The site on this dehydratase from Pararhizobium mangrovi is built mostly from loops, where exposed aromatic rings and prolines lie among bare backbone groups and charged side chains. A binder has to cover the greasy parts without leaving the polar ones buried and unpaired. Here the binder is a nanobody, and both chains are numbered sequentially, not by an antibody scheme. All structures are predictions, and each effect comes from comparing computed interfaces, not from measurement.

Target sequence: MIDLESWFASGRRLRLGSRHFDEAEILSFARKYDPQRFDAEAARDTMFGGLCASGWHTTAAWMRANVDHWQARLAEARANGEAVPEFGPSPGFRELSWPRPVYAGETVTFHFAAIRSRALASRPGWHLMEHYGEGESEDGTLVMRFEGLFMVRP

Starting nanobody: QVQLVESGGGLVQAGGSLRLSCAASGRTSSIFIIGWFRQAQGKEREFVATIMWRNGRTYYTNSVKGRFTISRDDATNTVYLQMNSLKPEDTAIYYCAAKVYTPVPGTRVAGLADYWGQGTQVTVSS

The two are predicted to dock like this:
Amino acid sequence: MIDLESWFASGRRLRLGSRHFDEAEILSFARKYDPQRFDAEAARDTMFGGLCASGWHTTAAWMRANVDHWQARLAEARANGEAVPEFGPSPGFRELSWPRPVYAGETVTFHFAAIRSRALASRPGWHLMEHYGEGESEDGTLVMRFEGLFMVRP
Amino acid sequence: QVQLVESGGGLVQAGGSLRLSCAASGRTSSIFIIGWFRQAQGKEREFVATIMWRNGRTYYTNSVKGRFTISRDDATNTVYLQMNSLKPEDTAIYYCAAKVYTPVPGTRVAGLADYWGQGTQVTVSS
């Protein structure tokens, strides 16, 4: 049985990767998933002049980075003959916020931090992992943060 | 709080240059974007040029690209707007404004500035 606190490095803020947000990417996402900002003028911060990414774009980028990170970790552990946990579905998240816009040309670094886990009486062998997801711009300010949940079997 | 104090406005002939200054004081570490806005008589206030406080990225309205340059002096927390090749259409009250980082849950706040200066008049005569 895996020690989930150790395997997820509870109490440590793990770097998942970075994403550069250029104009073409911001507009492509908006046209596809955020119809209120389907062109450059709709996506522009009219007060401060910069083209802004949708908050959902930054959050989706976190999810991409998170999946890639844990898939790589699982593959490495398996190649080394290490026991690995089984990842299950997420029942949701809360406290999603976008403290400031991401402007075109910025690079955002994404992080994961395990908070705690608890056994699920209704699903023997399964635990619920609580964690933070964060996006931090190159200037050190948060651009996205949420509290996430997912099921995991050690 | 943040305080913003502008200077450098005046009367200049078309084709001339002016340099505006905006001295920021108070809790300046909370600023993430700052810049210049202008309001001509009878018109709405519009953005002119802005700069991200820490990383220095700049944004310009189309009508000033190639003529105006925004910059920041890290040592003095002063933002400058160098205005070259001035035109009568650049006549306006120029305001310094800043938006601060506030880690509060909510919507993406792409609109209003948190702090404004008093404004400085720029008049470009033909």

## Step 1: I33Y

I33Y ranks far lower than the starting design. Ile33 in CDR1 rests against the target's Phe48 and Tyr103, and with tyrosine there the complex cannot be placed reliably. A long, rigid ring may not fit between these aromatics. Ile33 stays.

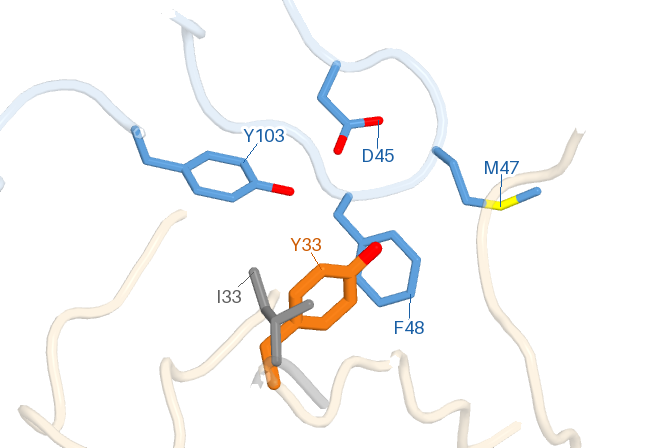
I33Y overlaid on the earlier pose near target Met47, Phe48 and Tyr103, with the old side chain gray, the new one orange and target residues blue. In every panel, a dashed line is a polar contact in that particular model; the text counts only contacts that most of the models share.

## Step 2: I33V/T50V

The pair I33V/T50V is computed to be unfavorable and is dropped. Thr50 in CDR2 touches the target's Phe48 and hydrogen-bonds to its backbone. Valine there has no hydroxyl, while valine at 33 is a carbon short of isoleucine. Either loss could explain why the binding mode becomes uncertain.

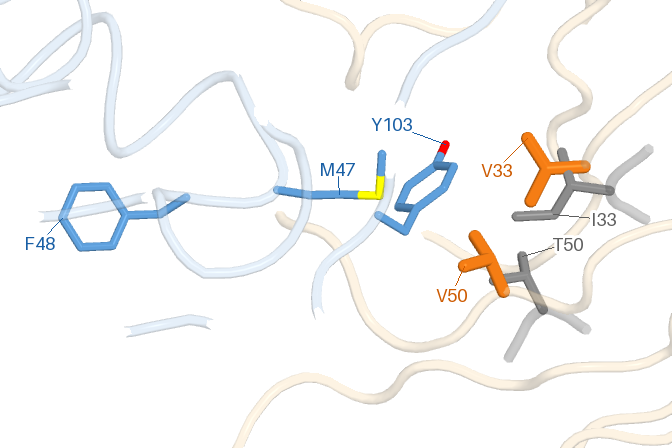
I33V/T50V beside target Met47, Phe48 and Tyr103.

## Step 3: F32E

F32E ranks lower and is not kept. Phe32 in CDR1 lies against the target's Arg100 and Pro101. Glutamate might seem a natural partner for arginine, but no dependable pose emerges, which suggests that the ring's flat surface matters more than an opposite charge.

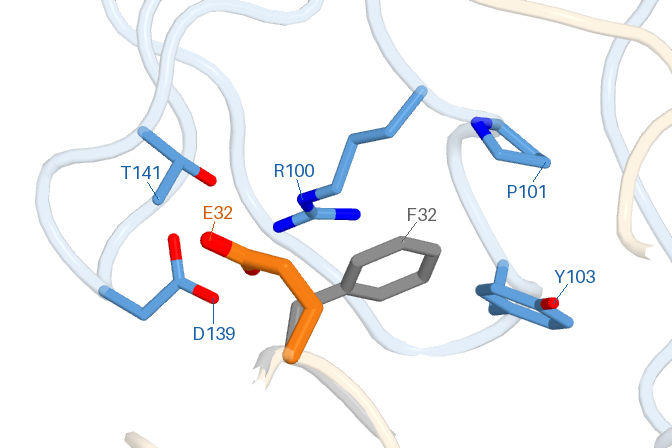
F32E superimposed on the earlier pose, near target Arg100, Pro101 and Tyr103.

## Step 4: R108E

R108E is predicted to be tolerated, with no gain. Arg108 in CDR3 hydrogen-bonds to the backbone of target Ala53 and touches target Ser54. Glutamate meets target Trp98 instead, and the binder's Pro105 leaves target Ser97. Since even reversing the charge makes little difference, these contacts seem dispensable. The starting design is retained.

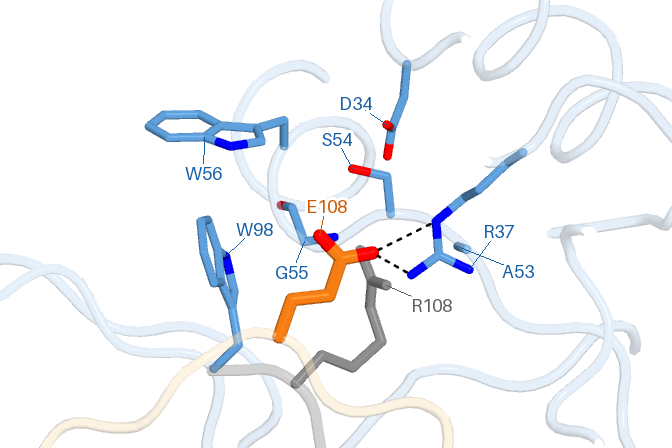
R108E with target Ala53, Ser54 and Trp98.

## Step 5: R54K/Y101R

With R54K/Y101R, the ranking is essentially unchanged. In CDR2, Lys54 still touches target Asp139 but lacks arginine's hydrogen bond to that backbone. In CDR3, Arg101 gives up tyrosine's contacts with target Pro99 and Leu142, while keeping target Thr141 and hydrogen-bonding to it. Losses and gains may offset each other, and neither edit is carried forward.

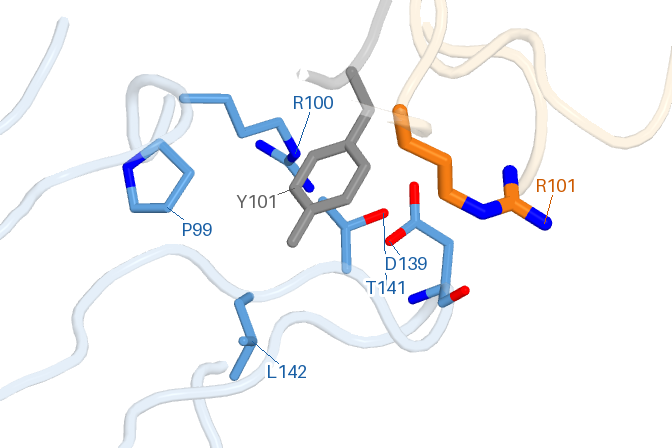
The Y101R edit near target Pro99, Thr141 and Leu142.

## Step 6: F32Q

F32Q is predicted to be damaging, so Phe32 remains. Glutamine replaces the ring against target Arg100 and Pro101, and the docking again becomes unclear. As this neutral side chain fares like glutamate, the missing ring is a likelier cause than charge.

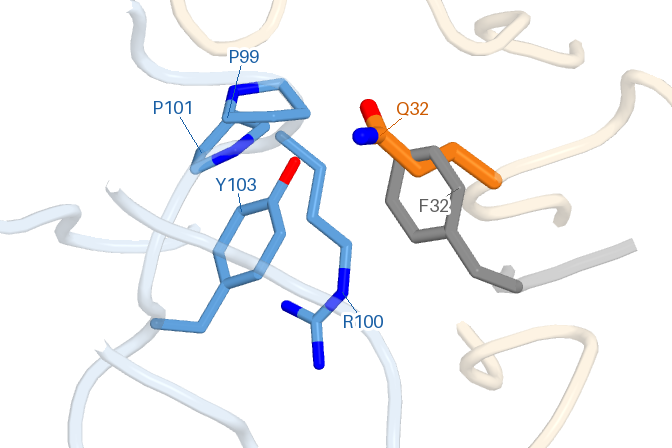
F32Q next to target Arg100, Pro101 and Tyr103.

## Step 7: R54W

R54W ranks much lower and is discarded. Arg54 reaches the backbone of target Asp139, whereas the tryptophan variant has no trustworthy placement. Lysine lost that hydrogen bond without evident cost in step 5, albeit alongside another edit. The trouble is therefore more plausibly a bulky, uncharged ring beside an acidic loop.

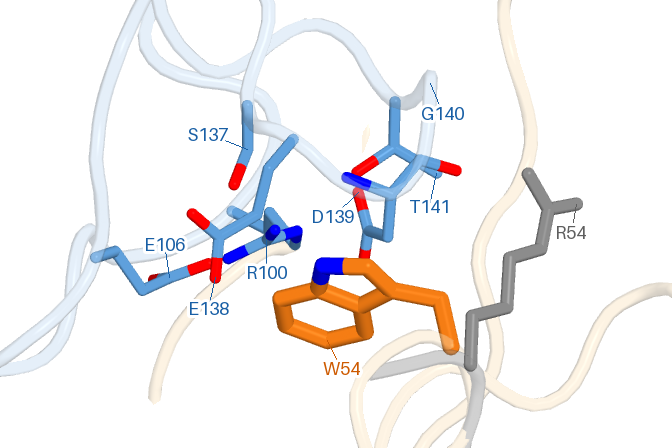
R54W laid over the earlier pose, near target Glu106, Glu138 and Asp139.

## Step 8: F32Y

F32Y is computed to be favorable and becomes the best design so far. Tyrosine preserves the contacts with target Arg100 and Pro101 and also reaches target Tyr103. The nanobody shifts, and its Tyr101 gains a hydrogen bond to the backbone of target Leu142. Keeping the ring while extending it with a hydroxyl seems to suit this partly polar patch, though the benefit may come through the shift.

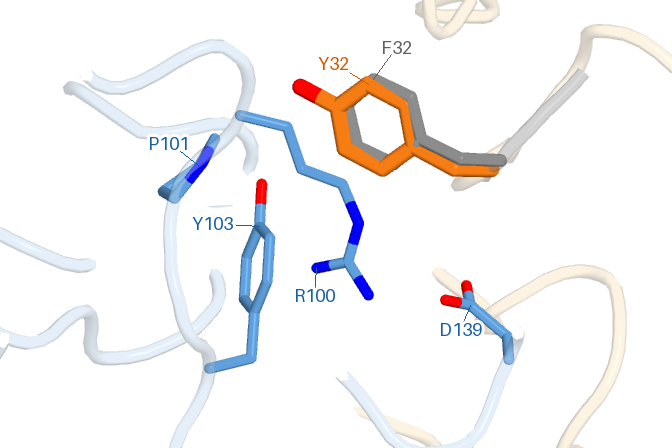
F32Y with target Arg100, Pro101 and Tyr103.

## Step 9: G106V

G106V ranks level with the best design so far and is not adopted. Neither glycine nor valine at this CDR3 position makes lasting contact with the target, so the added carbons apparently have nothing to cover.

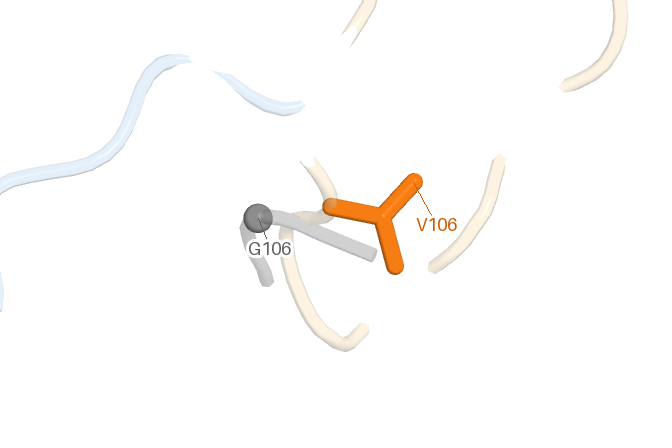
G106V, with no target residue near enough to be drawn.

## Step 10: Y101G

Y101G is predicted to be severely damaging. The binder's Tyr101 spans target Pro99, Arg100, Thr141 and Leu142 and hydrogen-bonds to the Leu142 backbone. Glycine removes the side chain and may loosen CDR3, and no convincing complex results. Given that arginine was accepted in the step 5 pair, the need may be for a substantial side chain, not strictly a ring. Tyr101 stays.

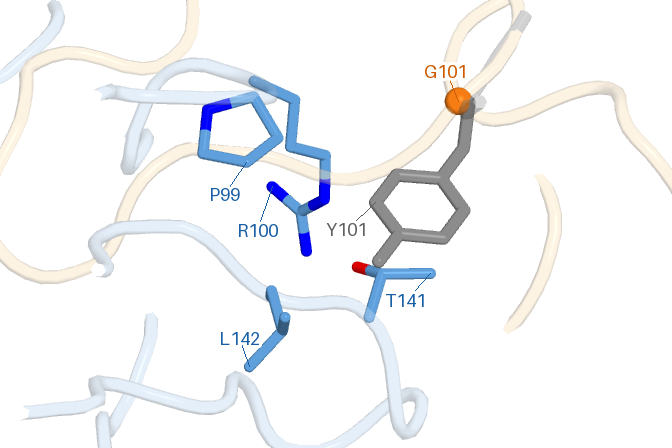
Y101G placed on the earlier pose, beside target Pro99, Arg100, Thr141 and Leu142.

## Step 11: Y59W

Y59W ranks higher and joins F32Y in the best design so far. Tyr59 in CDR2 covers target Gly49, Gly50 and Tyr103 and hydrogen-bonds to the backbone of target Ala104. Tryptophan keeps only the Gly50 and Tyr103 contacts. In the binder's framework, Phe37 and Trp116 gain contact with target Met47, while Ala97 loses target Phe48. A broader ring may lie well over the flat glycine backbone, but the contacts do not clearly explain the improvement.

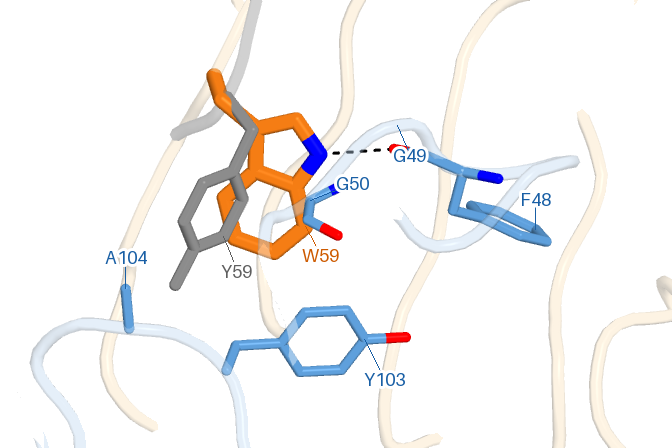
Y59W near target Gly49, Gly50, Tyr103 and Ala104.

## Step 12: K99M

K99M is computed to be strongly unfavorable and is set aside. Methionine at this CDR3 position touches target Phe48 just as lysine does, but the nanobody moves. Its Tyr32 gains hydrogen bonds to target Arg100, Pro101 and Glu106. Meanwhile its Arg54, Asn55 and Tyr101 lose theirs to target Asp139, Glu138 and Leu142, respectively. Lysine's charge may help set the pose, perhaps through attraction to the Phe48 ring.

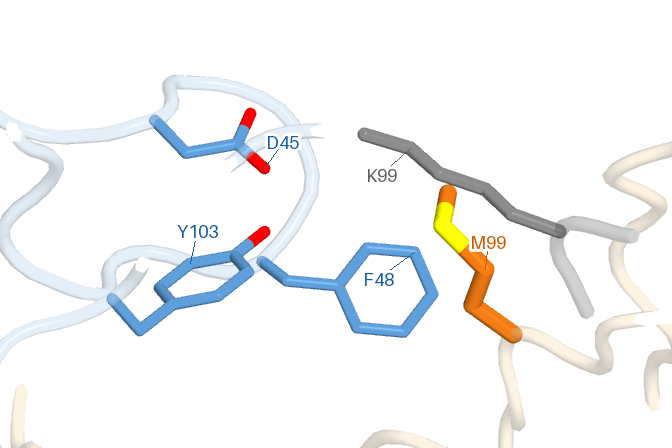
K99M with target Asp45, Phe48 and Tyr103.

## Step 13: G35L

A far lower ranking follows G35L, so glycine is kept. Gly35 in CDR1 only grazes target Phe48, and the leucine variant finds no well-defined position on the target. The space above this glycine is probably room that the Phe48 ring needs.

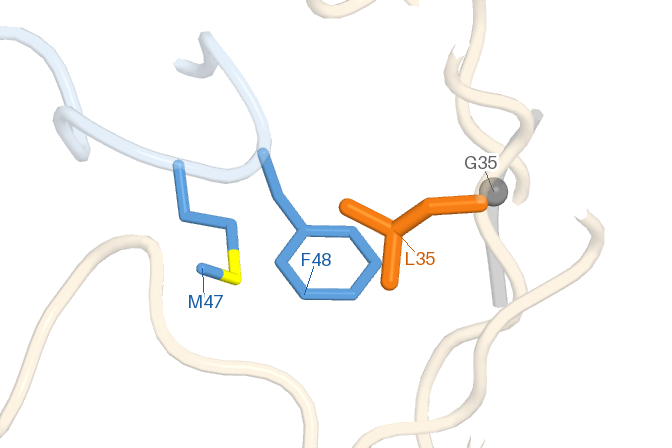
G35L overlaid on the earlier pose, beside target Met47 and Phe48.

## Step 14: T50S/P103R

T50S/P103R is predicted to be advantageous, and both edits are carried forward. Ser50 retains threonine's contact and backbone hydrogen bond with target Phe48, which valine in step 2 could not fully reproduce. Position 103 in the binder's CDR3 makes no persistent contact as proline or arginine.

Elsewhere, binder Met52 trades target Glu106 for Arg100, and binder Asn55 moves its hydrogen bond from target Glu138 to Asp139. Binder Arg54 gains target Thr141, while binder Ile33 loses target Tyr103. The benefit may lie in this repacking, and cannot be assigned to either edit alone.

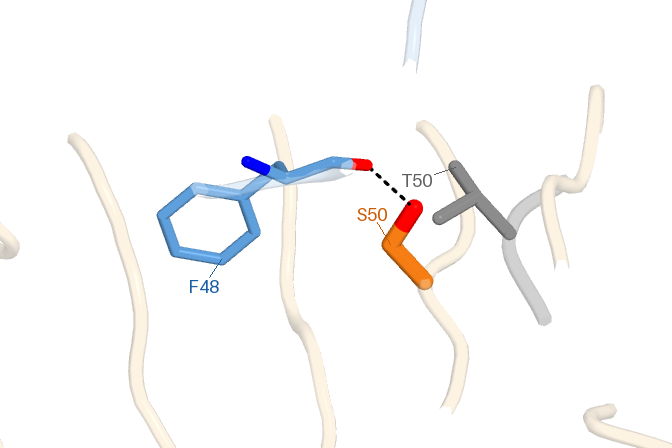
The T50S edit beside target Phe48.

## Step 15: R54Y/R57H

R54Y/R57H ranks below the best design so far and is not kept. Tyr54 exchanges arginine's backbone hydrogen bond at target Asp139 for bonds to target Glu106, Ser137 and Glu138. His57, also in CDR2, only brushes target Ala104, whose backbone Arg57 had bonded. As the pose shifts, binder Asn55 loses its bond to target Asp139, and binder Thr102 its backbone pairing with target Pro99. Removing both positive charges near acidic residues may outweigh the new bonds, though the edits cannot be separated.

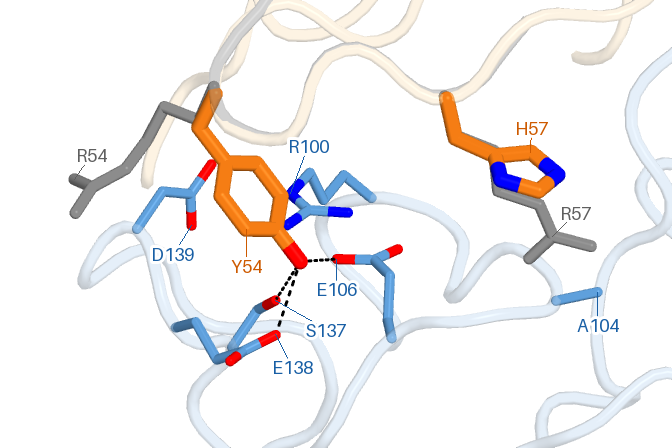
R54Y/R57H near target Ala104, Glu106, Glu138 and Asp139, with the old binder laid onto the new pose.

## The resulting design

The best design overall carries F32Y/T50S/Y59W/P103R. It ranks far higher than the start, and its interface is predicted with moderate confidence.

Final nanobody: QVQLVESGGGLVQAGGSLRLSCAASGRTSSIYIIGWFRQAQGKEREFVASIMWRNGRTWYTNSVKGRFTISRDDATNTVYLQMNSLKPEDTAIYYCAAKVYTRVPGTRVAGLADYWGQGTQVTVSS

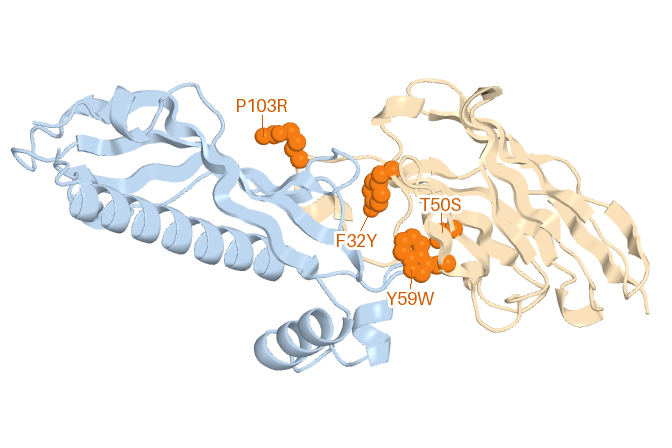
The whole final complex, with the target pale blue, the binder pale orange and the side chains that differ from the start as orange spheres.

## What this target wants

The predictions favor a close-fitting pocket for the target's Met47 and Phe48, formed by the binder's Ile33, Phe37, Phe47, Lys99, Ala113 and Trp116. Binder position 35 is best left as glycine, and 50 appears to suit a small hydroxyl side chain that bonds to the Phe48 backbone.

Around that pocket, they favor binder rings: tyrosine at 32 against target Arg100 and Pro101, and tryptophan at 59 over target Gly49, Gly50 and Tyr103. Binder position 101 seems to need a large side chain reaching target Thr141. Flexible, positively charged residues appear to suit binder positions 54 and 57, near target Asp139 and Ala104, while 106 and 108 tolerate the changes tried.

The predictions argue against added bulk at binder positions 33 and 35, losing the ring at 32, glycine at 101, methionine at 99 and, most clearly for tryptophan, a ring at 54.